# Reading a nanobody interface, mutant by mutant

The starting design is a nanobody modelled against strands and loops of the molybdopterin synthase sulfur carrier subunit from unclassified Candidatus Aminicenantes.

Target: MTKVKVKLFGPFRDLFGGRELEFELPAEVRLRDLLRRLCDTSEREKQVFAGQEVLQPHVIIMKNGIPVPRPGGLETPLQDGDIIAIFPFLGGG

Starting nanobody: QLQLVESGGGLVQAGGSMRLSCAASRNIRYYVTGWHRQAPGKQRELVAKIFDDRIYYADSVKGRFTISRDNTKNTVYLQMNSLKVEDTAVYYCAASDLMEEETYWGQGTQVTVSS

Predicted complex (target, then binder):
């Protein structure tokens, strides 16, 4: 089993109902598998995905402090103890 | 508490170039950083912002201004080319901490473009 922690920021806290969630996943899963588990309603899905297999442009996802690539990031493999953080591309001065 | 210090402003003739720098007091790797400007009597407006491979430019500066960031120096740059009188403003560096959702502002640097 692969245990992953998800940290949520900004509007994602209200959308997903918390600042931090934990998931137990099968071995050899990808970021897409985690996000499918996380986005279990149409509203959650619409706020994170811009279409099939494409993240909304304003969604920033980091694995262990490193941003995932925007094309291909969903293929990012997950390992036990990984920390996934989801941020909006907002502010910036 | 993140501190931002702008430099590089001043007087320049229309058509000229200028590079602004914004030095941060801490690592800015996890910040969305950018530049805003405020001309006299106008509201502050976003000029450009950058995070990782994500860059935004206001339509009024697209093609003329380039934002960049050097995380090893904790510095954000704004290269301003083909300057117009309409670019005259106080330019502010800003950084938003994604984890805390707080925005930090510099004191601003005056850019004056003369005809």

Numbering is sequential along each chain, not an antibody scheme. In CDR1, Y30 lies against target M62 and G65. In CDR2, F51 covers the hydrophobic target residues I60, M62 and F89. In CDR3, L98 and M99 meet target F87, while E101 hydrogen-bonds to the backbone of target G10.

All structures and binding effects here are computed, not measured. Each mutant is built on the best design so far, the incumbent, and compared with it.

## G34K and F51Y

Problem: Is this mutant an improvement or a regression?

Solution: Neither; predicted binding is on par, so the start stays. Y51 adds a hydroxyl and keeps target I60 and F89 but loses M62. K34 only grazes target G93. New contacts elsewhere, including a hydrogen bond from K49 to the target L90 backbone, bring no net gain.

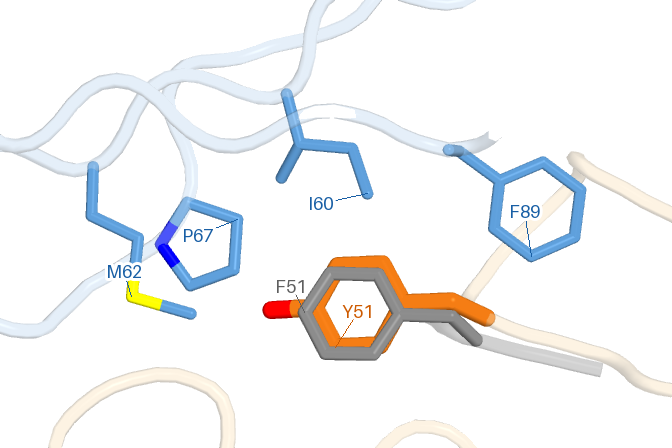
F51Y, with the old side chain gray, the new one orange, and target I60, M62, P67 and F89 blue. The close-ups each come from a single predicted structure, whose polar contacts are dashed; the description keeps to bonds found in a majority of the models.

## V32W and S96F

Problem: Are these replacements worth making?

Solution: Not for binding; little change is expected, and neither is kept. The larger W32 reaches beyond target F89 to I60 and P88, but F96 loses serine's hydrogen bond to the target G92 backbone. Gain and loss may cancel.

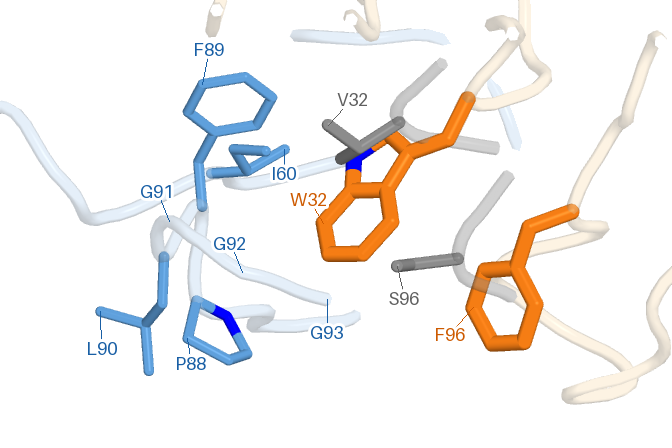
V32W and S96F near target I60, P88, F89 and G92.

## Y30W and R54L

Problem: Would you expect this pair to loosen the nanobody's hold?

Solution: No, the predicted hold tightens, making this the incumbent. W30 trades target M62 and G65 for I66 and P67. L54 gives up a backbone hydrogen bond to target V59 but still meets I60, R70 and F89, without placing a positive charge beside R70. Either the new packing or reduced repulsion could help.

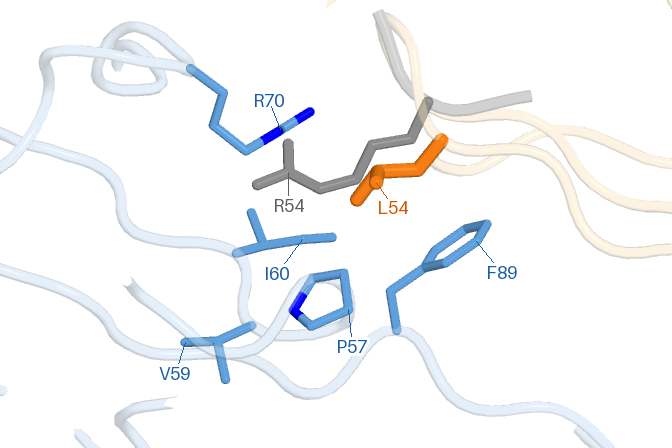
R54L near target V59, I60, R70 and F89.

## W30L and V32A

Problem: Is shrinking both side chains harmful or helpful?

Solution: Helpful, the prediction says, and both carry forward. L30 keeps target P67 but loses I66, A32 no longer reaches target F89, and binder D53 loses a salt bridge to target R70. These losses do not explain the gain.

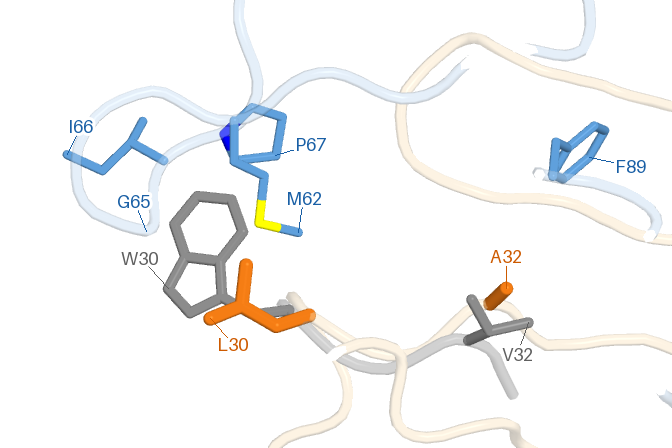
W30L and V32A near target I66, P67 and F89.

## L30N and F51S

Problem: What is the verdict on this pair?

Solution: Strongly detrimental to predicted binding. No reliable bound arrangement emerges. In the incumbent, L30 touches target P67 and F51 spans target I60, P67 and F89; small polar side chains probably cover this greasy patch poorly.

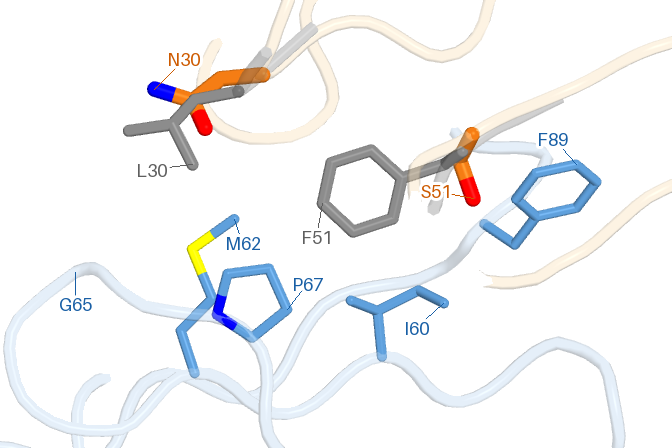
L30N and F51S near target I60, P67 and F89.

## F51H and E101D

Problem: Is this mutant a tighter or looser binder than the incumbent?

Solution: Far looser, as modelled, with no dependable placement. Histidine is smaller and more polar than phenylalanine. Aspartate keeps E101's charge but may be too short to preserve its packing on target F9 and salt bridge to R13.

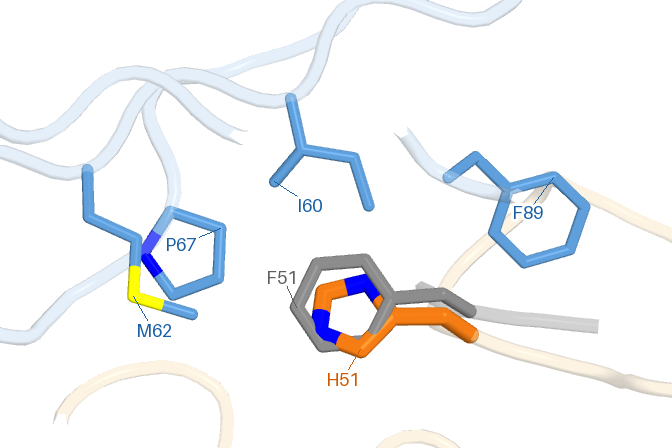
F51H near target I60, M62, P67 and F89.

## F51I and M99V

Problem: Do these replacements improve binding or set it back?

Solution: A large regression is predicted, and the complex is uncertain. Both remain hydrophobic, so shape may matter: short, branched side chains may replace neither F51's flat ring against target F89 nor M99's reach to target F87.

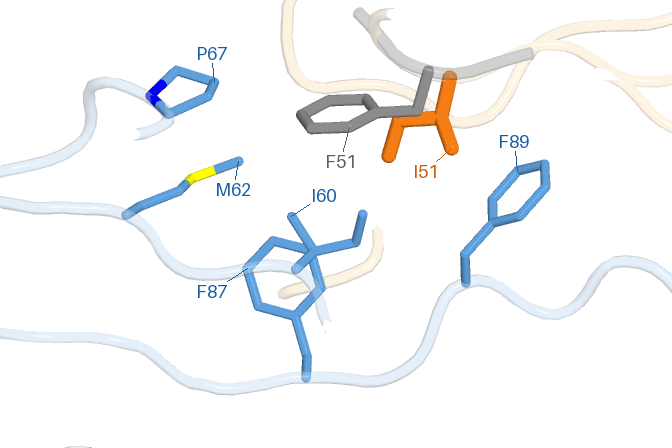
F51I near target I60, P67, F87 and F89.

## K49H and T103N

Problem: Is this mutant worth pursuing?

Solution: Probably not; predicted binding falls steeply, leaving no trustworthy pose. K49 lies along target F89 and hydrogen-bonds to its backbone, which the shorter histidine may not reach. T103 has no lasting target contact, though its replacement could also contribute.

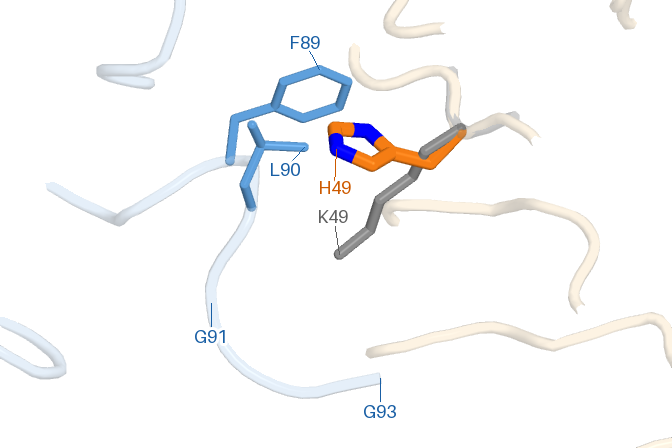
K49H laid onto the incumbent's pose, near target F89, L90, G91 and G93.

## L98I and T103S

Problem: Should this pair loosen the hold?

Solution: Yes, greatly, according to the model. I98 keeps target F87 but exchanges I60 for M62, S103 brushes target G93, and M99 gains target A85. Branching nearer the backbone may fit poorly at 98, but these modest shifts hardly explain so large a drop.

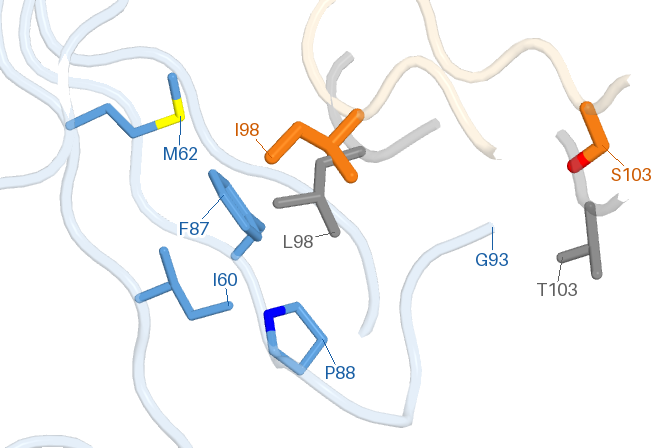
L98I and T103S near target I60, M62, F87 and G93.

## L98F and E101R

Problem: Are these replacements harmful or helpful?

Solution: Very harmful in the prediction, which finds no convincing docking. Arginine puts a positive charge where glutamate pairs with target R13, probably causing repulsion. Phenylalanine may also crowd leucine's place against target I60 and F87.

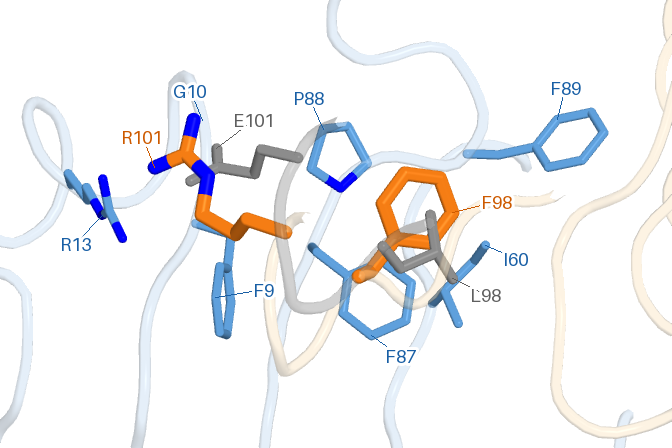
L98F and E101R near target F9, R13, I60 and F87.

## S96G and L98V

Problem: How would you judge this mutant?

Solution: Highly detrimental, as computed. The shorter V98 retains target F87 but loses I60, and M99 slips from target F87 to A85. Position 96 has no steady contact either way. Thinner packing could be responsible, as could extra loop flexibility from glycine.

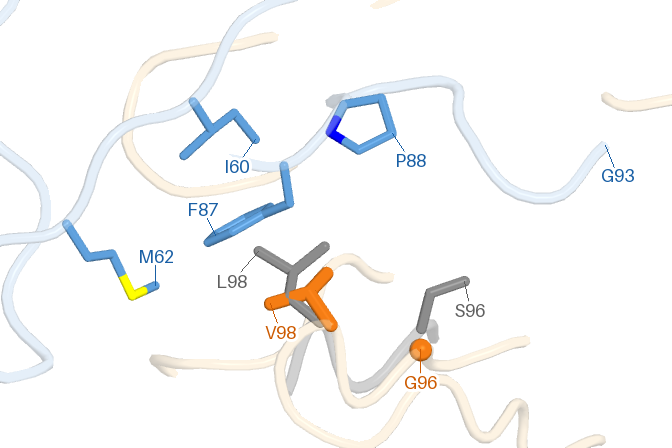
S96G and L98V near target I60, F87 and G93.

## F51M and M99V

Problem: Does this mutant bind more tightly or more loosely?

Solution: More loosely, by prediction. M51 holds target I60 and F89 but loses P67, while V99 still touches target F87. Since the F51I mutant shares M99V and fares far worse than the incumbent, flexible methionine seems a better substitute for the ring than isoleucine.

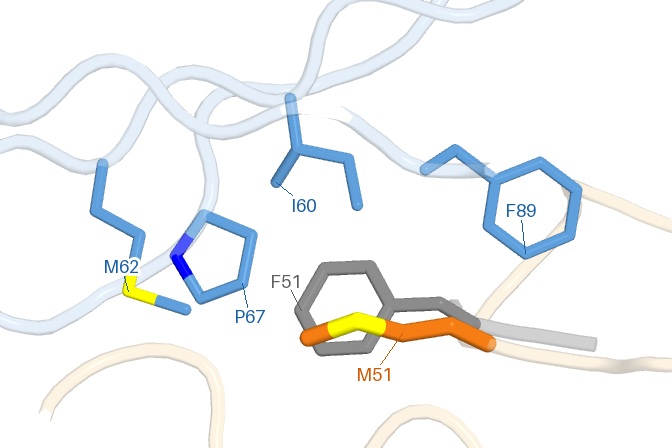
F51M near target I60, M62, P67 and F89.

## K49I and F51M

Problem: Is this combination a step forward or back?

Solution: A long step back in predicted binding, with no clear bound position. Isoleucine's side chain cannot make lysine's hydrogen bond to the target F89 backbone, which may compound the loss of the F51 ring beside it.

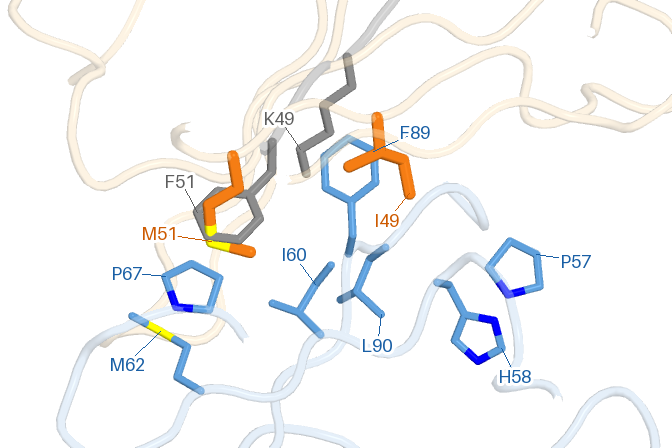
K49I and F51M near target I60, P67, F89 and L90.

## S96N and E101H

Problem: Would these replacements pay off?

Solution: Probably not; a large fall in binding is expected. N96, like serine, makes no stable contact. H101 still rests on target F9 but loses the salt bridge to R13, suggesting that charge matters here. New contacts from L98 and M99 to target M62 do not compensate.

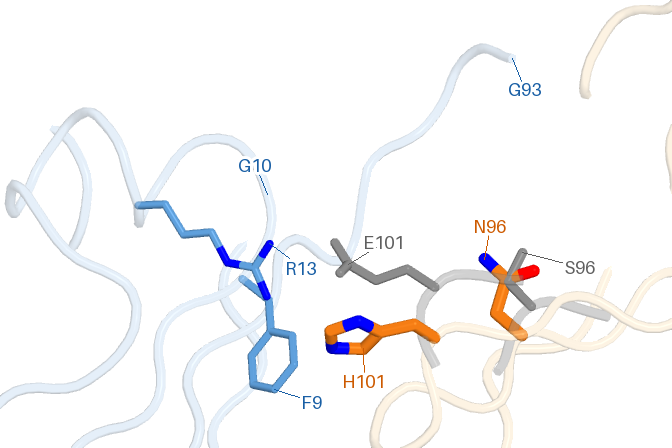
S96N and E101H near target F9, G10, R13 and G93.

## L54E and Y56D

Problem: Would you expect this pair to weaken the grip?

Solution: Yes, the modelled grip weakens sharply, and the pose becomes unreliable. Glutamate might seem suited to target R70, but L54 also touches target I60 and F89, and Y56 covers target F89 and L90. Burying carboxylates against those hydrophobic residues is probably costly.

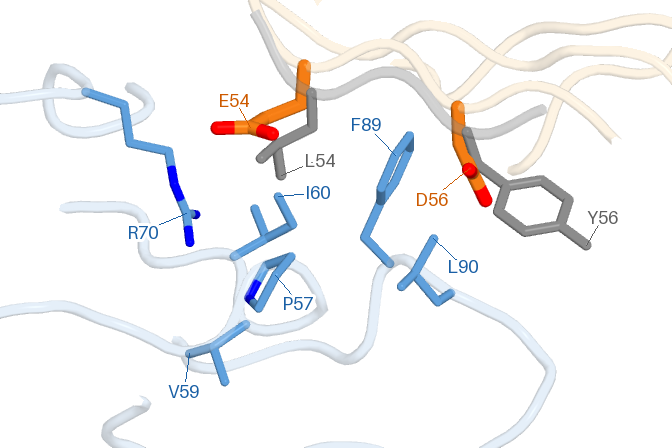
L54E and Y56D near target I60, R70, F89 and L90.

## L30W and L54R

Problem: Does restoring these earlier residues harm or help?

Solution: It helps predicted binding, and this mutant becomes the incumbent. W30 meets target P67, as leucine does. R54 keeps leucine's packing and hydrogen-bonds to the backbone of target P57 and V59. Binder D53 regains its salt bridge to target R70, perhaps offsetting repulsion between the arginines, while L98 loses target I60. Removing R54's charge is thus a doubtful explanation for the earlier gain, though neither replacement is tested alone.

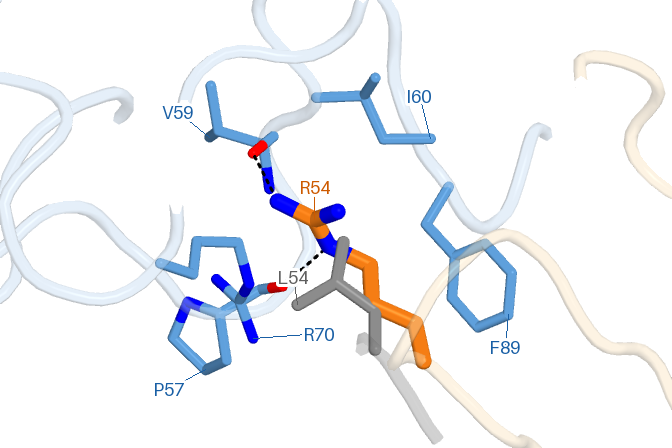
L54R near target P57, V59, I60 and R70.

## K49I and L98V

Problem: What is your verdict here?

Solution: Detrimental, the model predicts. I49 nestles against target F89 and L90 but forfeits the backbone hydrogen bond. V98 keeps target F87, while M99 again loses it, now touching target F9. Either disruption could account for the decline.

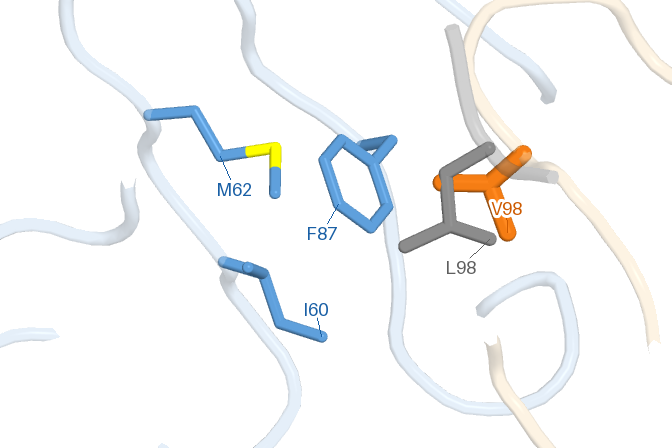
L98V near target I60, M62 and F87.

## I55V and Y56R

Problem: Is this mutant tighter or looser than the incumbent?

Solution: Looser, as computed. Position 55 only skims target F89 with either residue. R56 keeps target F89 but loses L90, suggesting that tyrosine's ring suits this hydrophobic loop better than a charged chain.

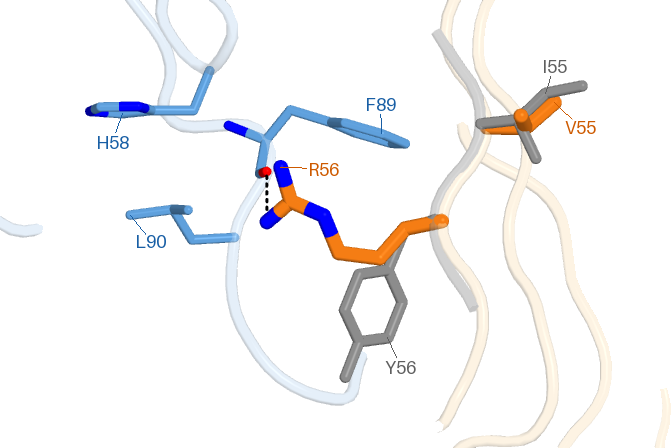
I55V and Y56R near target H58, F89 and L90.

## What the target asks of a binder

The best design is the L30W and L54R mutant, which differs from the start only by Y30W and V32A. It is predicted to bind far better than the start, with moderate confidence in its interface.

Final nanobody: QLQLVESGGGLVQAGGSMRLSCAASRNIRWYATGWHRQAPGKQRELVAKIFDDRIYYADSVKGRFTISRDNTKNTVYLQMNSLKVEDTAVYYCAASDLMEEETYWGQGTQVTVSS

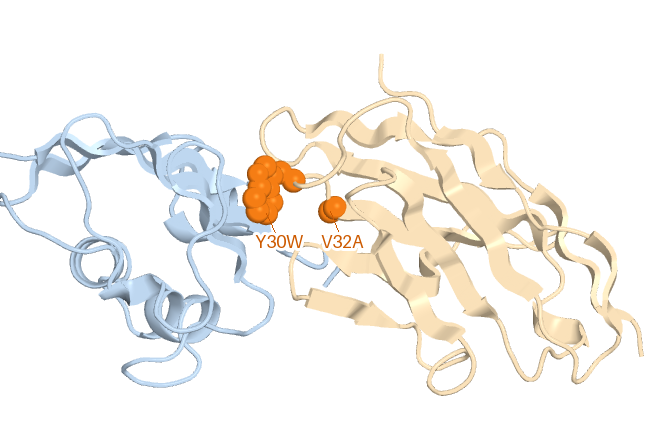
The final complex, with the target pale blue, the binder pale orange, and side chains that differ from the start as orange spheres.

The predictions favor aromatic cover for the target's hydrophobic surface: F51 over target I60, M62, P67 and F89, and Y56 over target F89 and L90. They also favor L98 and M99 against target F87, a hydrophobic residue at 30 against target P67, and small alanine at 32.

Around that core, they prefer long side chains that reach polar partners: K49 for the target F89 backbone, R54 for the target P57 and V59 backbone, and E101 for target R13. Leucine is also tolerated at 54, and neighbouring D53 pairs with target R70.

Because replacements come in pairs, these individual preferences are inferences. The predictions argue against replacing F51 with smaller or nonaromatic residues, reshaping L98, shortening K49 or E101 or removing their charges, and placing acids at 54 and 56.